Mutations in a nanobody against a RimJ/RimL family N-acetyltransferase

The surface covered by this nanobody (VHH) was a patch of loops and helices on a RimJ/RimL family N-acetyltransferase, mixing aromatic and other nonpolar side chains with charged ones. All structures and changes in binding described here were computed, and none was measured.

Target sequence: MTNTTALLHWRPVPLPEPKTLEGYYICLEPLDAQRQGDDFWITLHGPKADPDLWDFLPYGPFSSREAFNTWLTGHAASTDPLFFAVIDSRSGQAQGLLSLMSIVPEHGSIEIGHVIFGRAMQRTPRATEAVYLLAREAFALGYRRLEWKCDDRNERSRRAAKRFGFSYEGLFRQHRVVKNQSRNTAWFSLLDKEWPECRQAFETWLSPDNFDAHSNQQQRLKVLRMHYRR

Starting nanobody: QVQLQESGGGLVQAGGSLRLSCAASGSISSGFRLGWYRQAPGKQRELVAVIKGGATRYADSVKGRFTISRDNAKNTVYLQMDSLRPEDTAVYYCNARNVYREDLNYWGQGTQVTVSS

The two are predicted to dock like this:
């Protein structure tokens, strides 16, 4: 039995464009290998970089700066995935990247993917704000379905999806071959009808007022979502 | 409802200094980006300086000459303008914009700065 809702006046939505998205803690800039490449080499490959960063990605770690620059330049030219650099507002340093991808205007579906956050921004408001800004952009353009997909073994990514308000939809068995291994893909989604309450929760959580003098959150994002549901 | 009130504009000779003040009434708590913009006759309004969580950013044309600062206790933002030039002549507007809520975007009435040669 199919549960359907009529969509009067549905039209394909616009494609996202490479533009700067300003947050409080970060700015998302369109990826630019020349402007940002030195920062990314340091933050994603330097001595303090996260050694596990590349484990569930179909590329990396890169053995040389040249190999990394080639990859970065190619991805900066892409429009699907459309890559954004995460720029720390305080330092101006590029500390991570993520993308809008799997862009289907006819059905209003879009994915956040290729999430590569350097150690400095992990478990900080900067990581949450990066996802919020892309979600806000996607829903502002009129997309109906925002997707999050990850290797089923990627516990960090699965927990992140749930924390951000995505609903688990299922497991695609043997969905991809990645680095010579079979990948089962966990599928998550966040719908336009759910976004208003999620948006309020993100914005309250990201407010500097939600953090004490030791930078500890005062209220958790999930709790705030439950508050705004009603 | 937030109201912004600018002061400190006026006529000054080239090379001189002025300090603009913008006093805010109402709730402009954390999460607001505070800034100064200017509009010369026949031109579009342009960014001069912003302050957000201690980070500052300046237009290239004023970098090194202008300084934005905030006094949280007085709920006031300042623009110190040194080494003024005739091309700095404009109406200067204070702006307070919540980064997440686009509907929370407030402008002052503007204050005239005129730099004579």

Residues are numbered sequentially along each chain, not by an antibody scheme. In the starting model, the nanobody's Arg33 (CDR1), Lys52 (CDR2) and Arg97 (CDR3) formed salt bridges with target Glu22. Lys52 also hydrogen-bonded to the backbone of target Gly23 and lay against Tyr24, while CDR3 reached across to the helices. Each trial added mutations to the parent, meaning the best design up to that point, and was compared with it.

Trial 1 made S29R/G53K/V99G. Ser29 in CDR1 had grazed target Asp209, Gly53 in CDR2 had brushed target Tyr24 and Arg90, and Val99 in CDR3 had rested on target Gly23 and Tyr24. With these mutations introduced, the prediction was much looser binding. The variant could not be placed reliably. Losing the valine's packing or putting a lysine near Arg90 may have hurt, but the effects could not be separated.

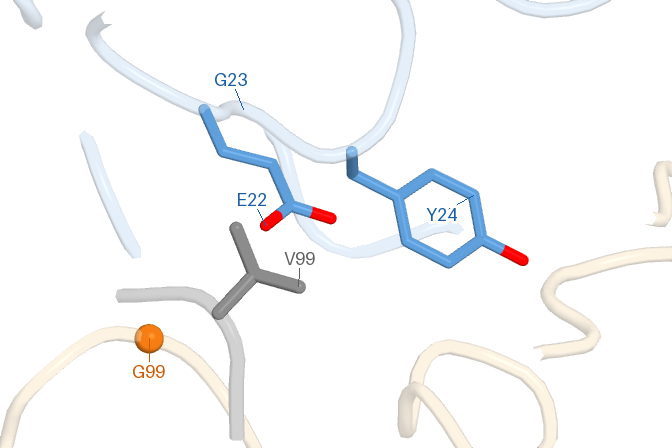
V99G near target Glu22, Gly23 and Tyr24, overlaid on the parent's pose, with the old side chain gray, the new one orange and target residues blue. Throughout, dashed lines are the polar contacts of just the one model drawn; the description keeps to bonds found in a majority of the models.

Trial 2 made V99P alone, replacing the valine that lay against target Gly23 and Tyr24. Carrying it, the nanobody was predicted to attach less firmly. Its position on the target was uncertain. Proline restricts the backbone, which may not have suited CDR3 in this parent.

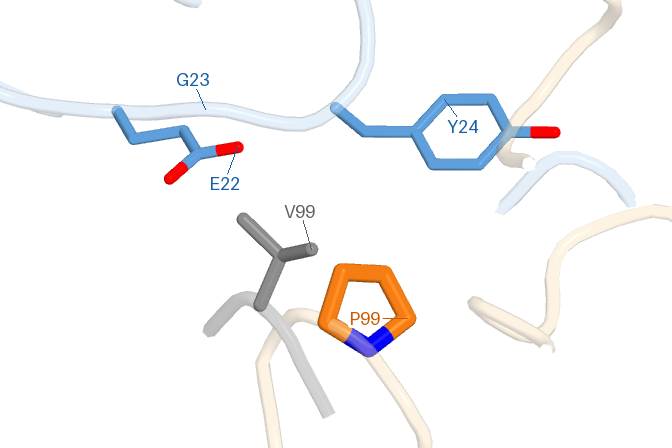
V99P beside target Glu22, Gly23 and Tyr24.

Trial 3 made G53P/Y100F. Gly53 had lightly touched target Tyr24 and Arg90. Tyr100 in CDR3 had sat among target Tyr24, Glu129, Tyr132, Glu203 and Leu206, hydrogen-bonding to Glu129. Once the nanobody acquired this pair, the modelled complex was far less stable. No dependable binding geometry emerged. Phenylalanine lacks the hydroxyl for that hydrogen bond, though proline might also have strained CDR2.

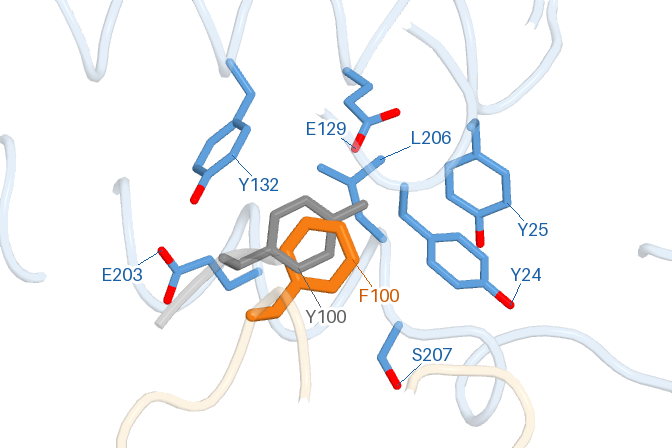
Y100F among target Tyr24, Glu129, Tyr132, Glu203 and Leu206.

Trial 4 made S30D in CDR1, where the serine had leaned on target Pro208. Taken on its own, the mutation appeared to disfavor predicted binding. The model left the new contacts unresolved, but a carboxylate close to target Asp209 could have been repelled.

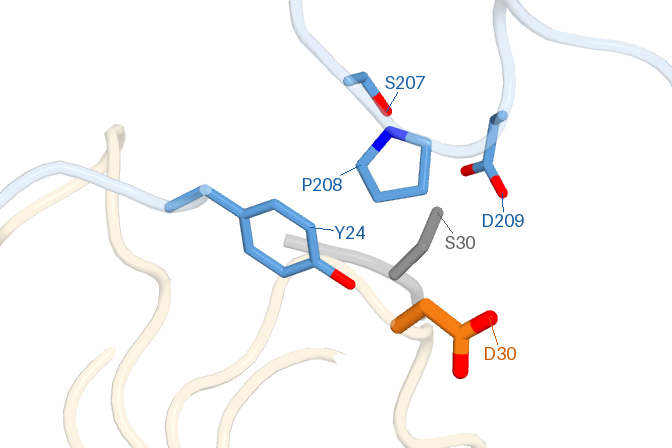
S30D near target Tyr24, Pro208 and Asp209.

Trial 5 made R101Y in CDR3, where the arginine had only skimmed target Glu203. Predicted binding went down sharply. The variant had no trustworthy placement, and so slight a contact did little to explain the drop. A positive charge may have been useful near this acidic part of the target.

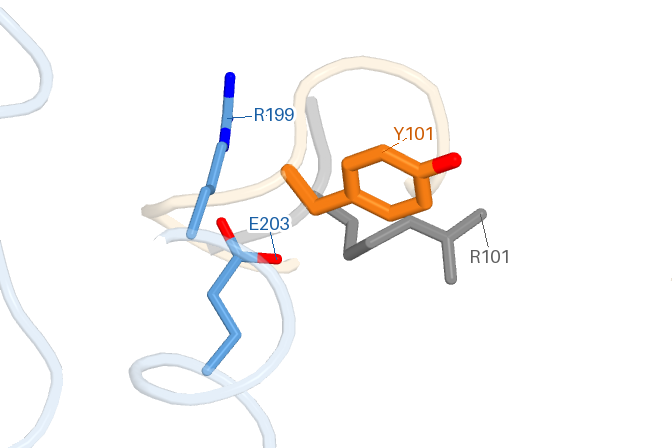
R101Y near target Arg199 and Glu203, overlaid on the parent's pose.

Trial 6 made R33V/A55S. Arg33 had been paired with target Glu22, and Ala55 in CDR2 had rested against target Ser89. Introducing both gave tighter predicted binding, and the variant became the parent. Val33 held no lasting contact, Ser55 just reached target Arg90, and the nanobody's Arg101 came near the like-charged target Arg199. These contacts did not explain the gain, though removing Arg33 may have eased the crowding of positive charges around Glu22.

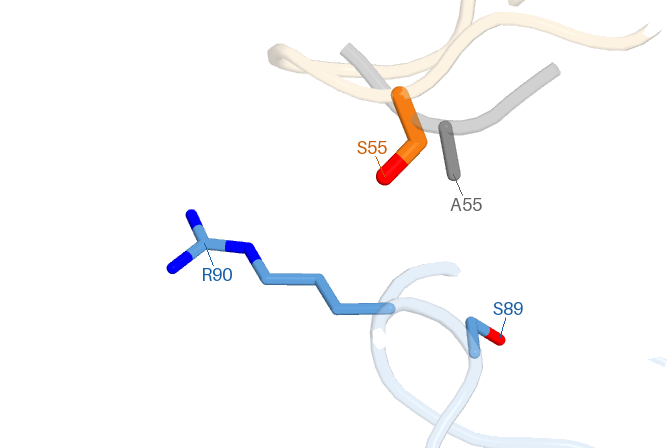
A55S beside target Ser89 and Arg90.

Trial 7 made V99P in this parent, where Val99 still lay on target Gly23 and Tyr24. Carrying the proline, the nanobody was expected to attach less firmly. Pro99 kept Tyr24, lost Gly23 and made a backbone hydrogen bond to target Arg136. The nanobody's Arg57 paired with Glu22, and its Arg101 left Arg199. These mostly favorable-looking changes did not account for the loss, which may again have reflected backbone restriction.

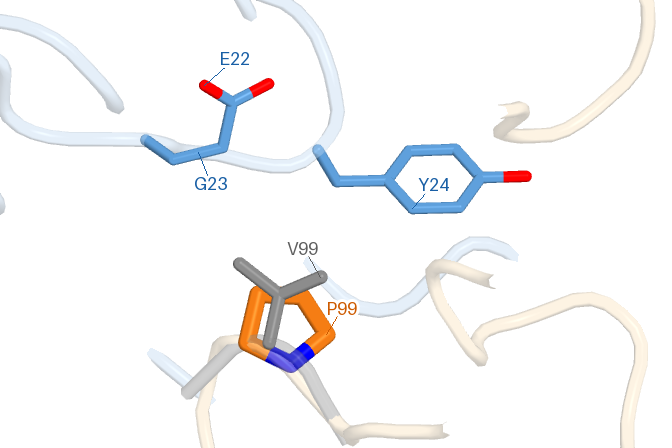
V99P with target Glu22, Gly23 and Tyr24.

Trial 8 made S29R alone, at the serine that grazed target Asp209. With this mutation, the modelled complex was about as stable as before, and the parent was kept. Arg29 merely brushed target Pro208 and formed no salt bridge, suggesting a position at the rim of the interface.

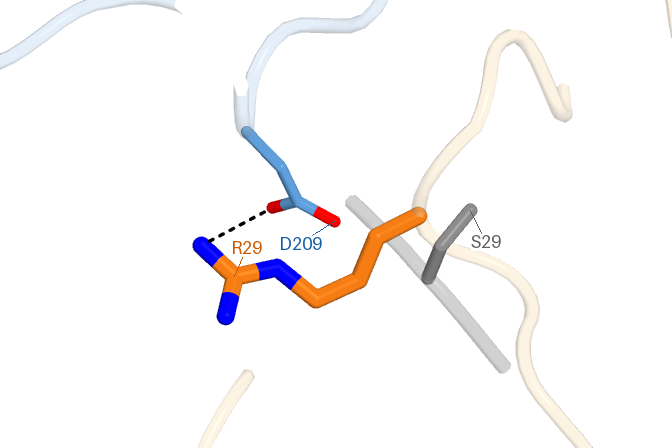
S29R near target Asp209.

Trial 9 made G31N/G53L/N98Y, one mutation in each CDR. Gly31 had lightly touched target Tyr24 and Pro208, Gly53 had made a backbone hydrogen bond to Tyr24, and Asn98 had no persistent contact. Taken together, the mutations appeared to favor predicted binding, and this variant became the parent.

The nanobody shifted on the target. Asn31 made a backbone hydrogen bond to Tyr24 and met Pro208, Leu53 lay against target Tyr24, Tyr25 and Arg90, and Tyr98 covered Pro208 and Asp209, hydrogen-bonding to the latter. Val33 reached Tyr24, and Arg57 paired with Glu22 as Arg97 let go. Ser30 lost a hydrogen bond to Asp209, and Val99 left Gly23. The larger side chains probably filled space that had been poorly covered, although this trial could not apportion the credit.

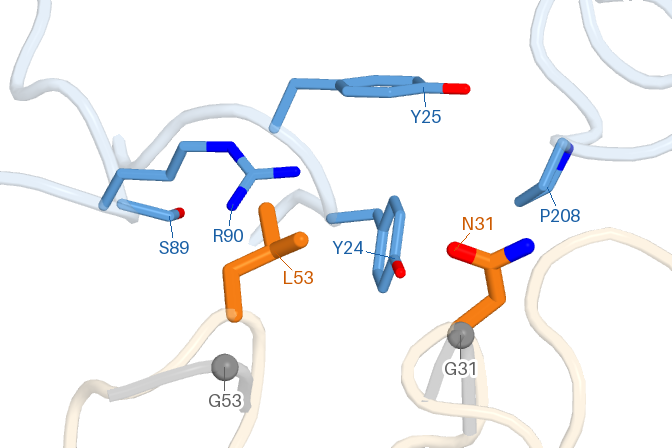
G53L and G31N near target Tyr24, Tyr25, Arg90 and Pro208, with the old binder overlaid on the new pose.

Trial 10 made S30G/Y100W. Ser30 now only skimmed target Tyr24, while Tyr100 hydrogen-bonded to target Glu129 and nestled against Tyr132, Glu203, Leu206 and Ser207. Binding was computed to fall steeply. Gly30 still skimmed Tyr24, and Trp100 spread onto target Tyr24, Tyr25 and Pro208 but made no hydrogen bond to Glu129. Lys52 gained one to the backbone of target Ile26, while Tyr98 lost its hold on Pro208 and Asp209. The bulkier ring may have displaced its neighbor, though the glycine could have contributed.

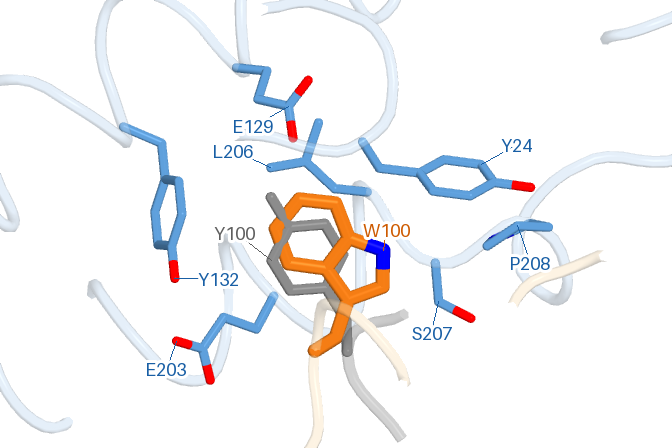
Y100W among target Tyr24, Glu129, Tyr132, Leu206 and Pro208.

Trial 11 made V99P in the parent from trial 9, where Val99 rested only on target Tyr24. With proline introduced, the model gave tighter binding, and the mutation was carried forward. Pro99 contacted both Tyr24 and target Pro208. The shifted pose had presumably put the rigid ring where it could fit against both, which would explain why the same mutation had fared worse in earlier parents.

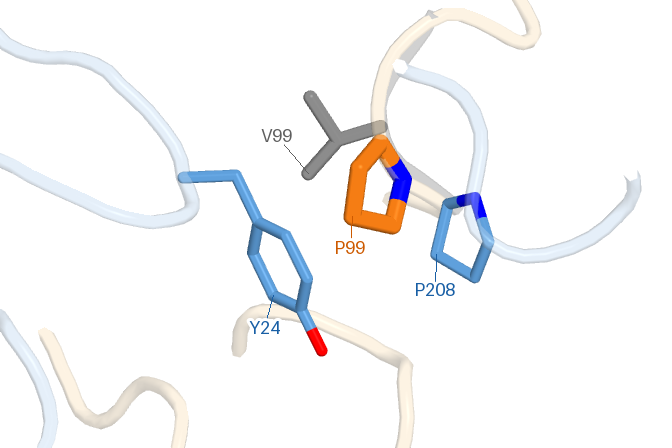
V99P beside target Tyr24 and Pro208.

Trial 12 made R57K on the CDR2 side, where the arginine formed a salt bridge with target Glu22. Carrying lysine, the nanobody was predicted to attach more firmly, and this became the parent. The salt bridge remained, and Asn31 lost a hydrogen bond to Tyr24 while keeping its backbone one. The contacts offered no clear reason for the gain.

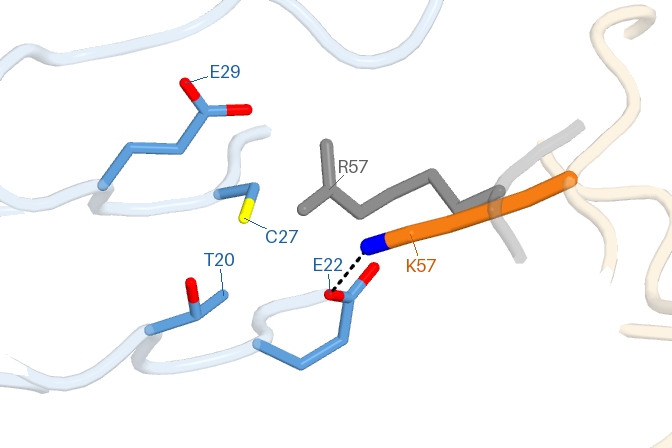
R57K near target Thr20, Glu22, Cys27 and Glu29.

Trial 13 made Y98N/R101Y. Tyr98 had covered target Pro208 and hydrogen-bonded to Asp209, and Arg101 had by now formed a salt bridge with Asp209. Once the nanobody acquired both mutations, the complex was predicted to be far less stable. No reliable placement was found, plausibly because both partners of Asp209 had been replaced.

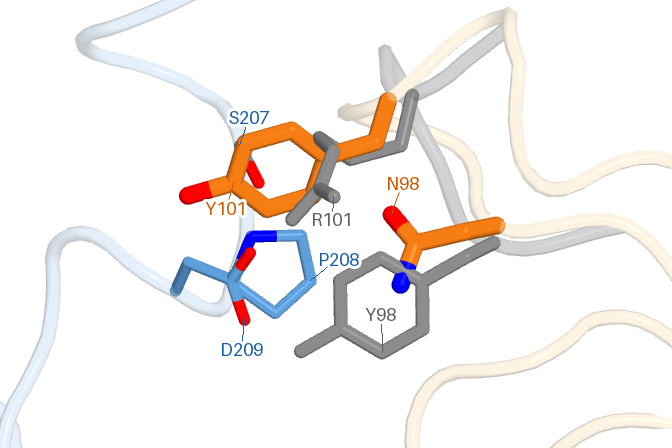
R101Y and Y98N near target Ser207, Pro208 and Asp209, overlaid on the parent's pose.

Trial 14 made R101K, at the arginine paired with target Asp209. On its own, the mutation appeared roughly neutral for predicted binding, so the parent stayed. Lys101 lay against Asp209 and preserved the salt bridge. Alongside the R101Y results, this suggested that charge mattered more than the exact side chain.

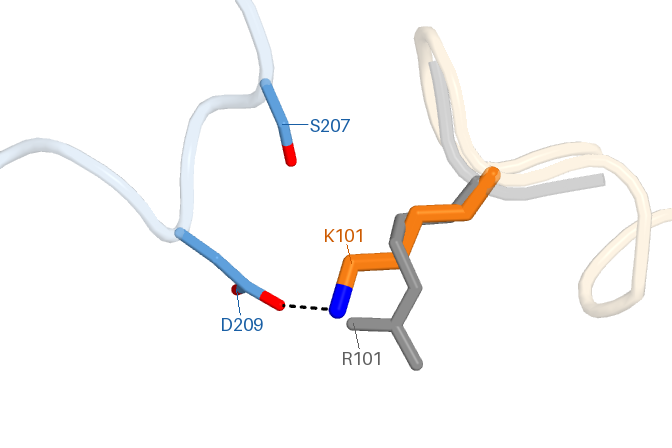
R101K beside target Ser207 and Asp209.

Trial 15 made Y98N alone, removing the ring that lay over target Pro208 and Asp209. Predicted binding went down by a large margin. Asn98 found no stable partner, and the nanobody shifted. Ser30 gained a backbone hydrogen bond to Tyr24 and contact with Pro208, while Asn31 traded its backbone bond to Tyr24 for packing. Val33 lost Tyr24, and Lys57 lost Glu22. Tyr98 thus seemed to hold this pose in place.

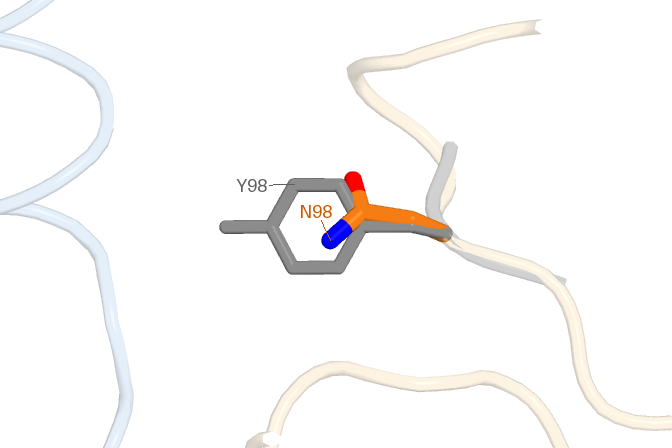
Y98N, with the old binder overlaid on the new pose.

Trial 16 made N31K/L53M/Y100F. Asn31 had a backbone hydrogen bond to target Tyr24 and touched Pro208, Leu53 lay on Tyr24 and Arg90, and Tyr100 hydrogen-bonded to Glu129 among the target's helices. With these mutations introduced, the prediction was looser binding. Lys31 kept only Pro208, Met53 added target Tyr25 and Ser89, and Phe100 kept its packing and added Tyr24 but lost Glu129. The extra packing apparently did not repay the lost hydrogen bonds, though no single mutation could be blamed.

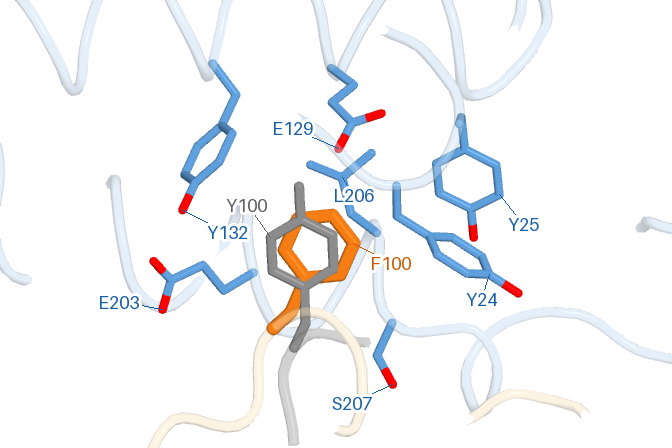
Y100F surrounded by target Tyr24, Glu129, Tyr132, Leu206 and Ser207.

The best design overall came from trial 12 and carried G31N/R33V/G53L/A55S/R57K/N98Y/V99P. Its interface was modelled with confidence, and its predicted binding was far better than that of the starting nanobody.

Final nanobody: QVQLQESGGGLVQAGGSLRLSCAASGSISSNFVLGWYRQAPGKQRELVAVIKLGSTKYADSVKGRFTISRDNAKNTVYLQMDSLRPEDTAVYYCNARYPYREDLNYWGQGTQVTVSS

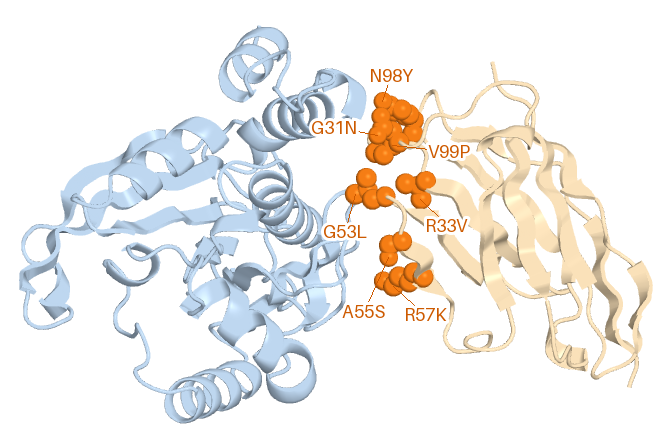
The whole final complex, with the target pale blue, the binder pale orange and the side chains that differ from the start as orange spheres.

For this target, the predictions favored a binder with two tyrosines in CDR3: Tyr98 over target Pro208 and Asp209, and Tyr100 among the helices, hydrogen-bonded to target Glu129. They favored surrounding target Tyr24 with nonpolar side chains, here Val33, Leu53 and Pro99, together with a backbone hydrogen bond from Asn31. The proline helped only in the shifted pose that came with G31N/G53L/N98Y. The target's acidic residues were best met by positive charges, with Lys52 and Lys57 at Glu22 and either arginine or lysine at binder position 101 for Asp209.

The predictions argued against aspartate at binder position 30, tyrosine at 101 and a return to asparagine at 98. Every variant that replaced Tyr100 also fared worse, although each carried other mutations. Wider contact did not appear to make up for losing the hydrogen bonds that anchored the binder.